# A nanobody against the sulfur carrier protein ThiS

A glutamate projects from a β-strand of ThiS, a sulfur carrier protein from Gammaproteobacteria, close to a run of isoleucines and a glycine-rich tail. This is the site facing the nanobody studied here. All structures and binding effects described are calculated, with none measured experimentally.

Target sequence: MSRKTILLNGKPLKTDCKFLSEAIKEFIPSDRPYAIELNGIIIPRSDHLKTIITENDKIEIISAVGGG

Starting nanobody: QVQLVESGGGLVQAGDSLRLSCAASGRTSSIKVMAWFRQAPGKEREFVAAIFAGIGVTYYADSVRGRFTISKDNAKNTVNLRMNSLKSEDTAIYYCAAIVTDGAYRLRRASSYDYWGQGTQVTVSS

Backbone model:
Amino acid sequence: MSRKTILLNGKPLKTDCKFLSEAIKEFIPSDRPYAIELNGIIIPRSDHLKTIITENDKIEIISAVGGG
Amino acid sequence: QVQLVESGGGLVQAGDSLRLSCAASGRTSSIKVMAWFRQAPGKEREFVAAIFAGIGVTYYADSVRGRFTISKDNAKNTVNLRMNSLKSEDTAIYYCAAIVTDGAYRLRRASSYDYWGQGTQVTVSS
Repeated sequence: MSRKTILLNGKPLKTDCKFLSEAIKEFIPSDRPYAIELNGIIIPRSDHLKTIITENDKIEIISAVGGG
Repeated sequence: QVQLVESGGGLVQAGDSLRLSCAASGRTSSIKVMAWFRQAPGKEREFVAAIFAGIGVTYYADSVRGRFTISKDNAKNTVNLRMNSLKSEDTAIYYCAAIVTDGAYRLRRASSYDYWGQGTQVTVSS
């Protein structure tokens, strides 16, 4: 698989991952909830496994929790 | 199939705090996101804050980050917006909105939201 460059939380990352789920696996928090924004679009968790990432995709991991 | 009712608006002075509430009823289990938008006179409706239902993750517009807090009371199906350090620029009609549509959406776009409340007026005098 060819390498591509994506922007993950504002930082360039070279990856050969095809799917969103693979690309974010090492960066998502293990101990708190999160949401994913790909190119300005919220991708539901059920779609992470089937969402294809491409060159120059912008991925934001949103993990701040609401204050009470 | 979802109804949203805002409350808590009013007239306050700059620097004051105010708490808005949005009560959701109907098929509330289908709600993916609850959010606040606002519309000042002569301006387009703008995104303020959102909370992802179930997981509690929050997101804020830059203009309110650090001053406003969105939270959800799951027992009452109510979303609150605590607004601190209010400025005259915060004067607007505040709308509660919900996304129920499956799939991907743009969180900050009003067109992504399926249900809307009638709005509550917040007026901040100097």

Residues are numbered sequentially along each chain, without an antibody numbering scheme. In the starting model, the binder's CDR2 residues F52, I55, V57 and Y59 cover a largely nonpolar patch that includes target P33, A35, I42 and I62. CDR3 lies along target N39 to I42 and reaches the glutamate, E37. Each variant is built on, and compared with, the working design, the best found up to that point.

## 1. R108H

R108H is predicted to be deleterious. The CDR3 arginine forms a salt bridge with target E37, whereas the histidine variant cannot be placed reliably on the target. Shorter and mostly uncharged, histidine is probably a poor partner for the carboxylate.

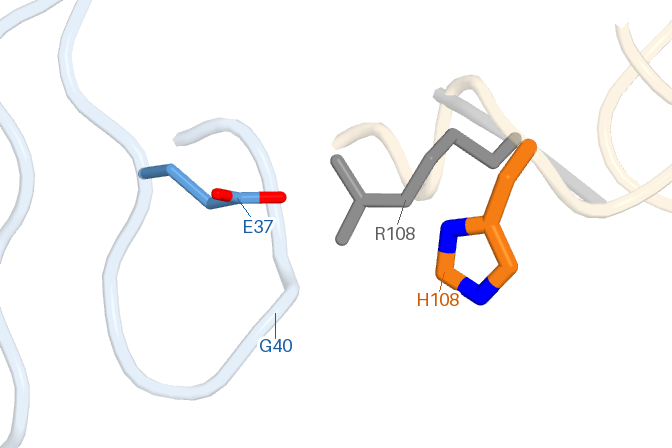
R108H laid onto the earlier pose near E37 and G40, with the old side chain gray, the new one orange and target residues blue. The close-ups each come from a single predicted structure, whose polar contacts are dashed; the description keeps to bonds found in a majority of the models.

## 2. F52L + I55M + G56L

This CDR2 combination scores below the working design. Beforehand, F52 rests on target A35 and I42, I55 meets P33, and G56 grazes A64. The variant's binding mode is uncertain, and no single substitution can be blamed.

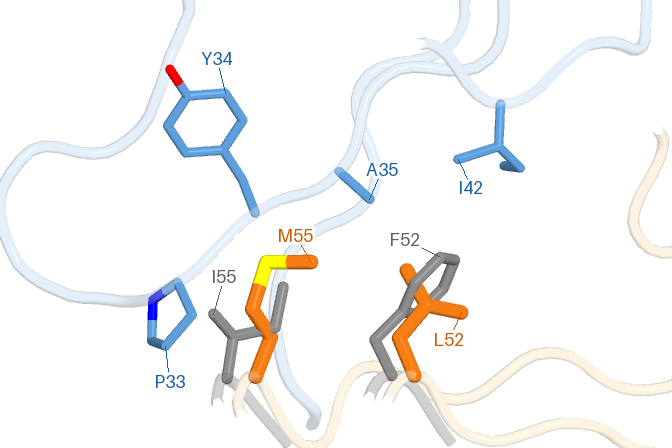
I55M and F52L beside target P33, Y34, A35 and I42.

## 3. Y105F

Y105F is predicted to stabilize the complex and joins the working design. Both aromatic residues lie against target I42 and share a main-chain hydrogen bond with it. The unchanged contacts do not explain the gain, though a ring without a hydroxyl may suit this nonpolar neighbor better.

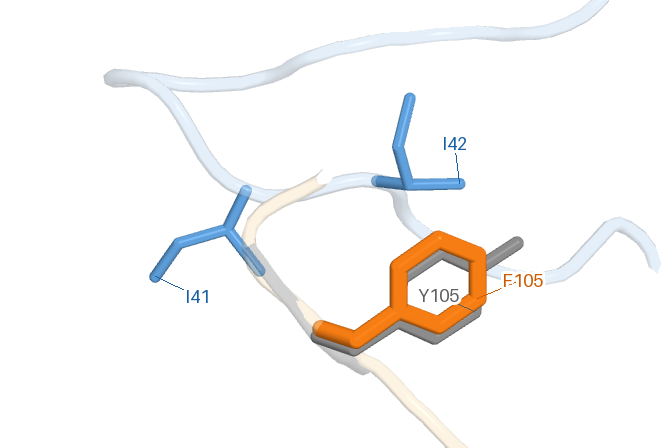
Y105F next to target I41 and I42.

## 4. K32N + D102T + D114N

Together these substitutions are superior by the score, and all three are kept. None of the original residues, K32 in CDR1 or the two CDR3 aspartates, holds a steady contact with ThiS, and afterward only T102 brushes target P44. The net loss of one negative charge might help near an acidic site, but the contacts leave the cause open.

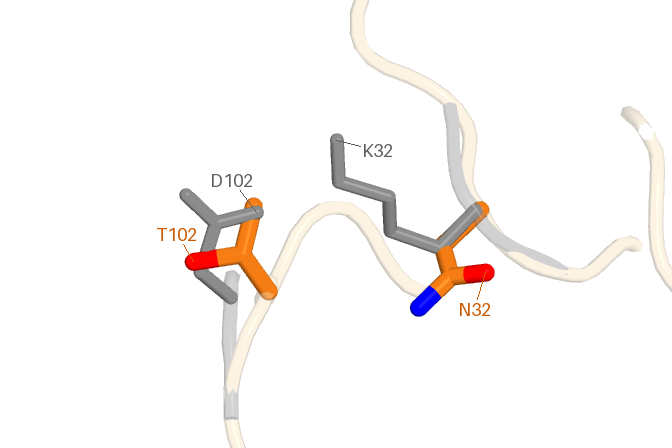
D102T and K32N, with no target residue near enough to be drawn.

## 5. R106Q

The R106Q variant is predicted to bind worse. This CDR3 arginine leans on target I41 and hydrogen-bonds to the backbone of N39. Glutamine retains the packing but loses the bond, perhaps for lack of reach.

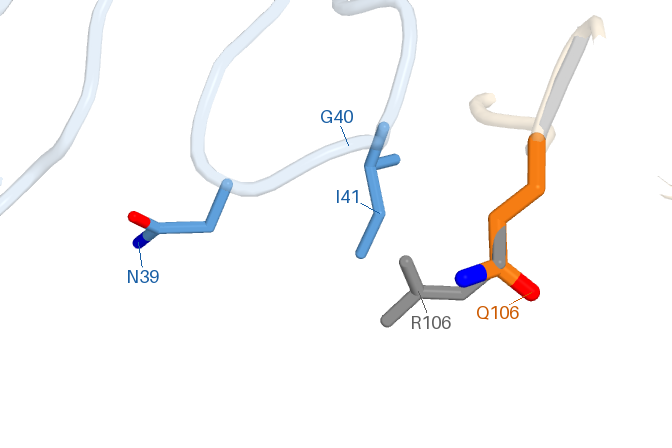
R106Q with target N39, G40 and I41.

## 6. V57T + G103T + L107F

This variant scores far below the working design. In CDR2, V57 touches target P33, Y34 and I62; threonine keeps only I62 and adds a hydrogen bond to the S63 backbone. In CDR3, position 103 still skims target P44, and position 107 still meets I42.

Neighboring contacts rearrange: binder F52 trades target A35 for I62, and I55 gains Y34 and A35. Two main-chain hydrogen bonds that the working design has by now acquired also disappear, from binder G56 to target G66 and from binder T58 to target A64. A polar group at 57 may unsettle CDR2, although its effect is not isolated.

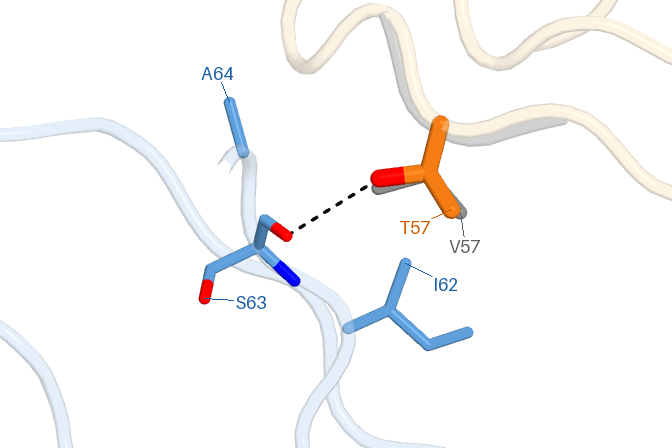
V57T near target I62, S63 and A64, with the old binder laid onto the new pose.

## 7. R106M

R106M is inferior by the score. Methionine preserves the contact with target I41, but its side chain cannot donate a hydrogen bond to N39. Since glutamine behaves alike, the arginine's charged tip appears to supply something that packing alone does not.

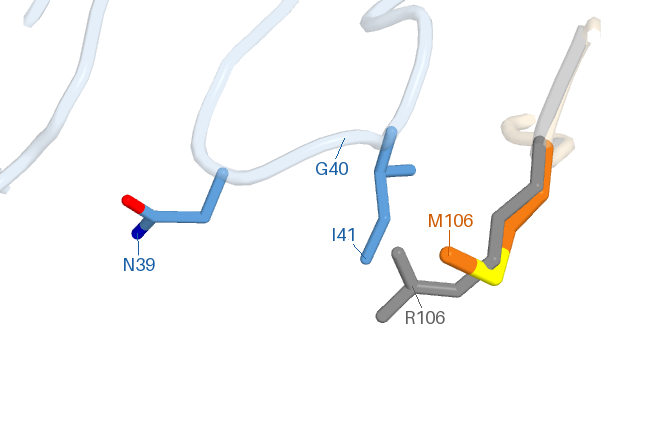
R106M alongside target N39, G40 and I41.

## 8. G56P

Proline at position 56 is predicted to destabilize the complex. It gains a contact with target P33 but gives up glycine's main-chain bond to G66, while binder T58 loses its hold on A64 and G66. Proline's restricted backbone probably cannot adopt the shape that pairs CDR2 with the target's tail.

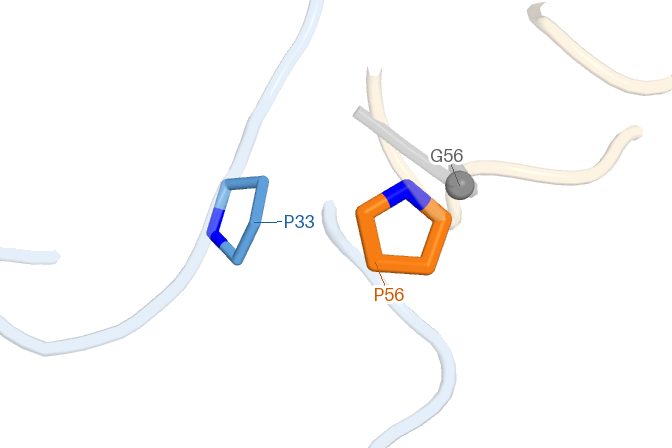
G56P beside target P33.

## 9. V57T + G103S + R108Q

These substitutions are predicted to be strongly deleterious, and no dependable complex emerges. They alter the valine on target P33, Y34 and I62, a glycine at the edge of P44, and the arginine paired with E37. Lost nonpolar packing and lost charge are both plausible causes.

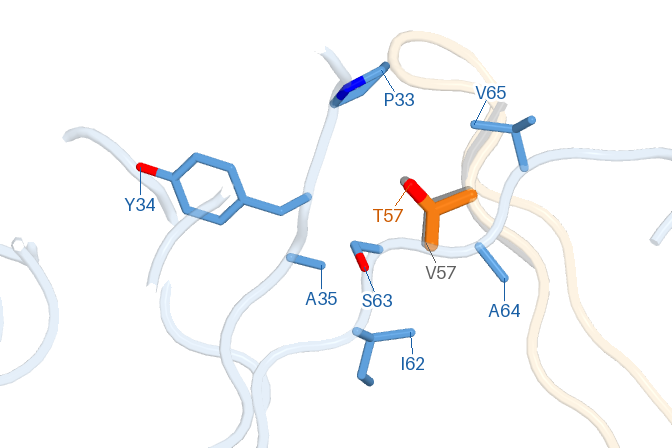
V57T laid onto the earlier pose, among target P33 to A35 and I62 to V65.

## 10. F52G

F52G is predicted to bind much worse. The phenyl ring spans target A35 and I42, and without it the model settles on no clear arrangement. Glycine would presumably leave a cavity between these nonpolar residues.

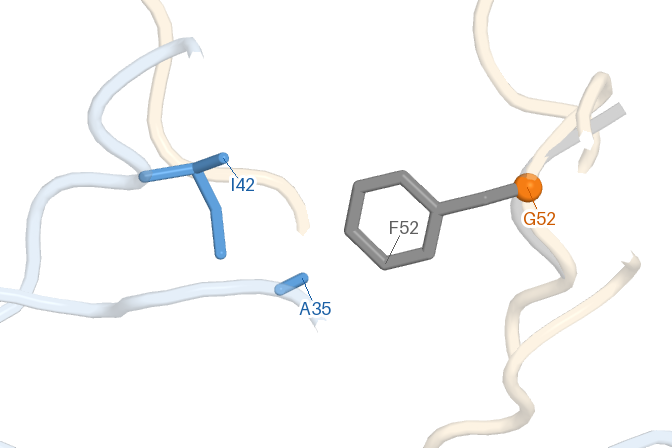
F52G laid onto the earlier pose at target A35 and I42.

## 11. G56E

G56E scores below the working design. Glutamate merely grazes target A64, the main-chain bond to G66 is gone, and binder T58 again releases A64 and G66. Two very different side chains thus disrupt the same pairing, suggesting that the loop depends on glycine's conformational freedom.

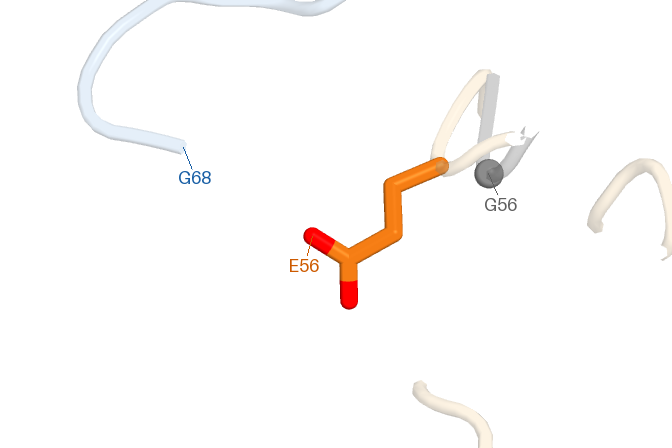
G56E near target G68.

## 12. V57I + T58Y + F105I

By the score, this combination is greatly inferior. It enlarges V57 on the nonpolar patch, puts a bulky ring where T58 meets target A64 and G66, and removes the aromatic ring from target I42. The resulting pose is too uncertain to show which change matters.

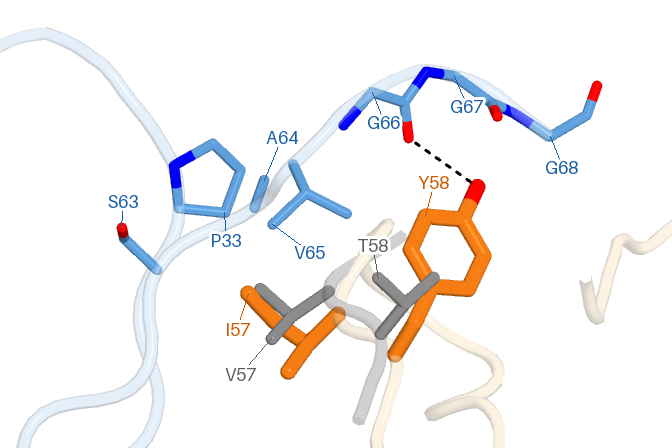
V57I and T58Y with target P33 and S63 to G68.

## 13. F52V

Valine at position 52 is predicted to destabilize the complex markedly. As with glycine, no trustworthy pose is found. Nonpolar character alone seems insufficient: covering target A35 and I42 probably takes a larger side chain.

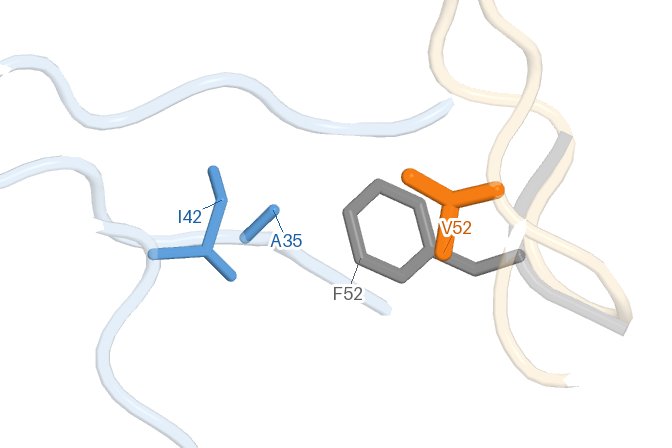
F52V beside target A35 and I42.

## 14. I55V + G56S + F105Y

This variant falls far below the working design in score. V55 maintains the contact with target P33, and Y105 maintains both interactions with I42. S56, however, only brushes target V65 and G66, losing the main-chain bond, and binder T58 no longer rests on G66. Both replacing G56 and having tyrosine at 105 are unfavorable in earlier comparisons, so each may contribute.

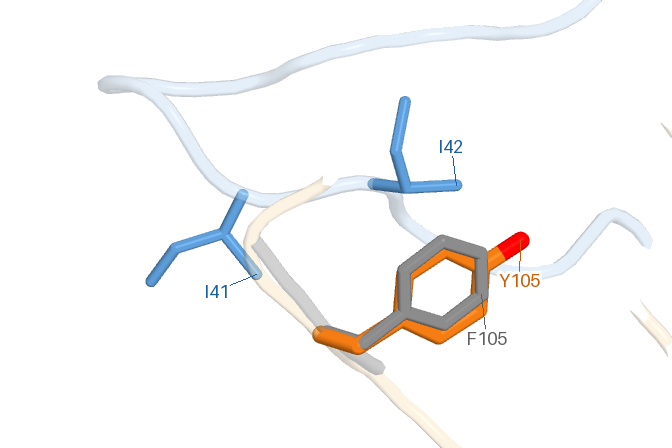
F105Y next to target I41 and I42.

## 15. R108H

Repeated in the current background, R108H is predicted to be strongly deleterious. The salt bridge to target E37 vanishes, and histidine finds no steady partner. In CDR2, G56 and T58 lose their main-chain bonds to the tail, while V57 picks up target S63 and A64. The ion pair may therefore help position the whole nanobody.

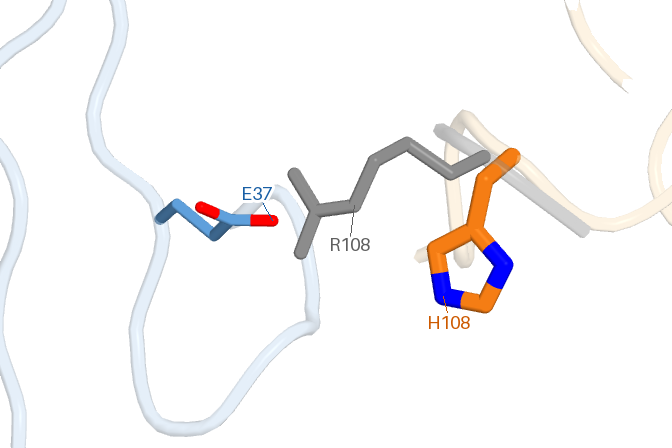
R108H and target E37.

## 16. G56S + T58S + R106E

The triple variant is predicted to bind far worse. Neither serine keeps its main-chain bond to the tail: S56 has no lasting contact, and S58 just reaches target I62. Binder V57 shifts from target Y34 toward S63 and A64. E106 stays on target I41 but loses the N39 bond. Both loops give up hydrogen bonds, so the cost cannot be apportioned.

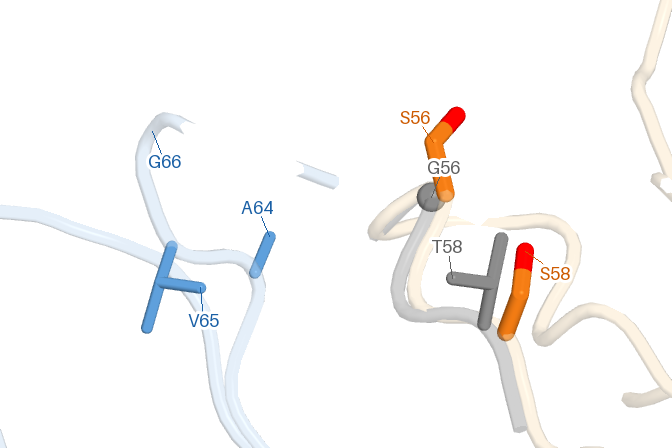
T58S and G56S with target A64, V65 and G66.

## 17. A104Q

A104Q is predicted to be beneficial and is carried forward. The CDR3 alanine makes only glancing contact with target I41 to P44. Glutamine lies against I41 and I43 and hydrogen-bonds to the helical residue D47. Its methylene groups and terminal amide appear well matched to a nonpolar surface ending in a carboxylate.

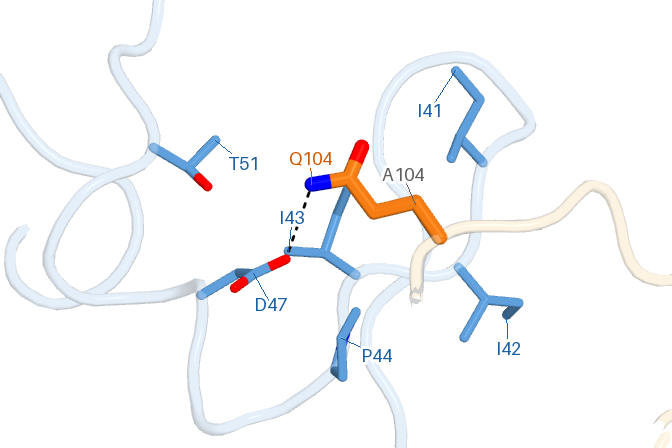
A104Q among target I41 to P44, D47 and T51.

## 18. Q104D

Q104D scores far below the working design. Aspartate keeps the contact with target I41, loses I43, and replaces the hydrogen bond to D47 with a close approach of two negative charges. Repulsion and shorter reach probably both contribute.

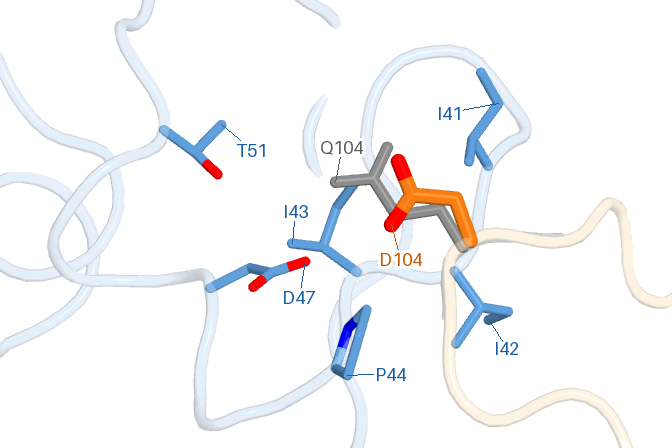
Q104D among target I41 to P44, D47 and T51.

## What ThiS asks of a binder

The best design is variant 17, carrying K32N + D102T + A104Q + Y105F + D114N. It scores far above the starting nanobody, and its interface is modelled with confidence.

Its sequence: QVQLVESGGGLVQAGDSLRLSCAASGRTSSINVMAWFRQAPGKEREFVAAIFAGIGVTYYADSVRGRFTISKDNAKNTVNLRMNSLKSEDTAIYYCAAIVTTGQFRLRRASSYNYWGQGTQVTVSS

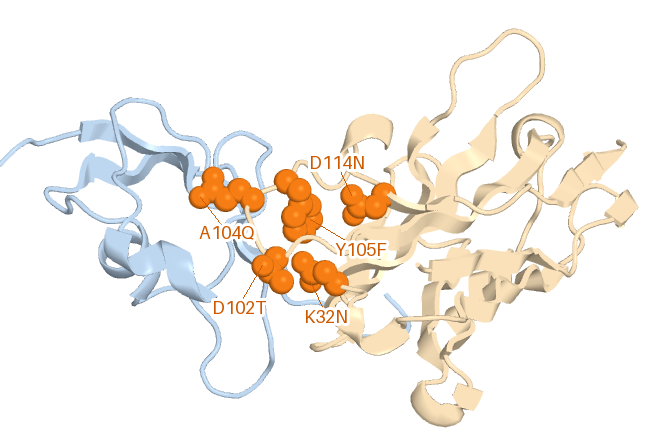
The final complex, with the target pale blue, the binder pale orange and side chains that differ from the start shown as orange spheres.

In CDR2, the predictions favor a large nonpolar residue, here F52, over target A35 and I42, with I55, V57 and Y59 covering P33, Y34 and I62. They favor glycine at 56, which together with T58 pairs with the backbone of the target's tail. The preferences at 55, 57 and 58 are less certain, since these positions change only in combinations, and 59 is untested.

In CDR3, they favor a neutral hydrogen-bond donor at 104 that crosses target I41 and I43 to reach D47, and phenylalanine over tyrosine at 105, which joins L107 on target I42. Arginine is preferred at 106, for the target's N39 backbone, and at 108, for E37. The predictions argue against shrinking F52, adding a side chain at 56, replacing either arginine, or placing a negative charge beside target D47.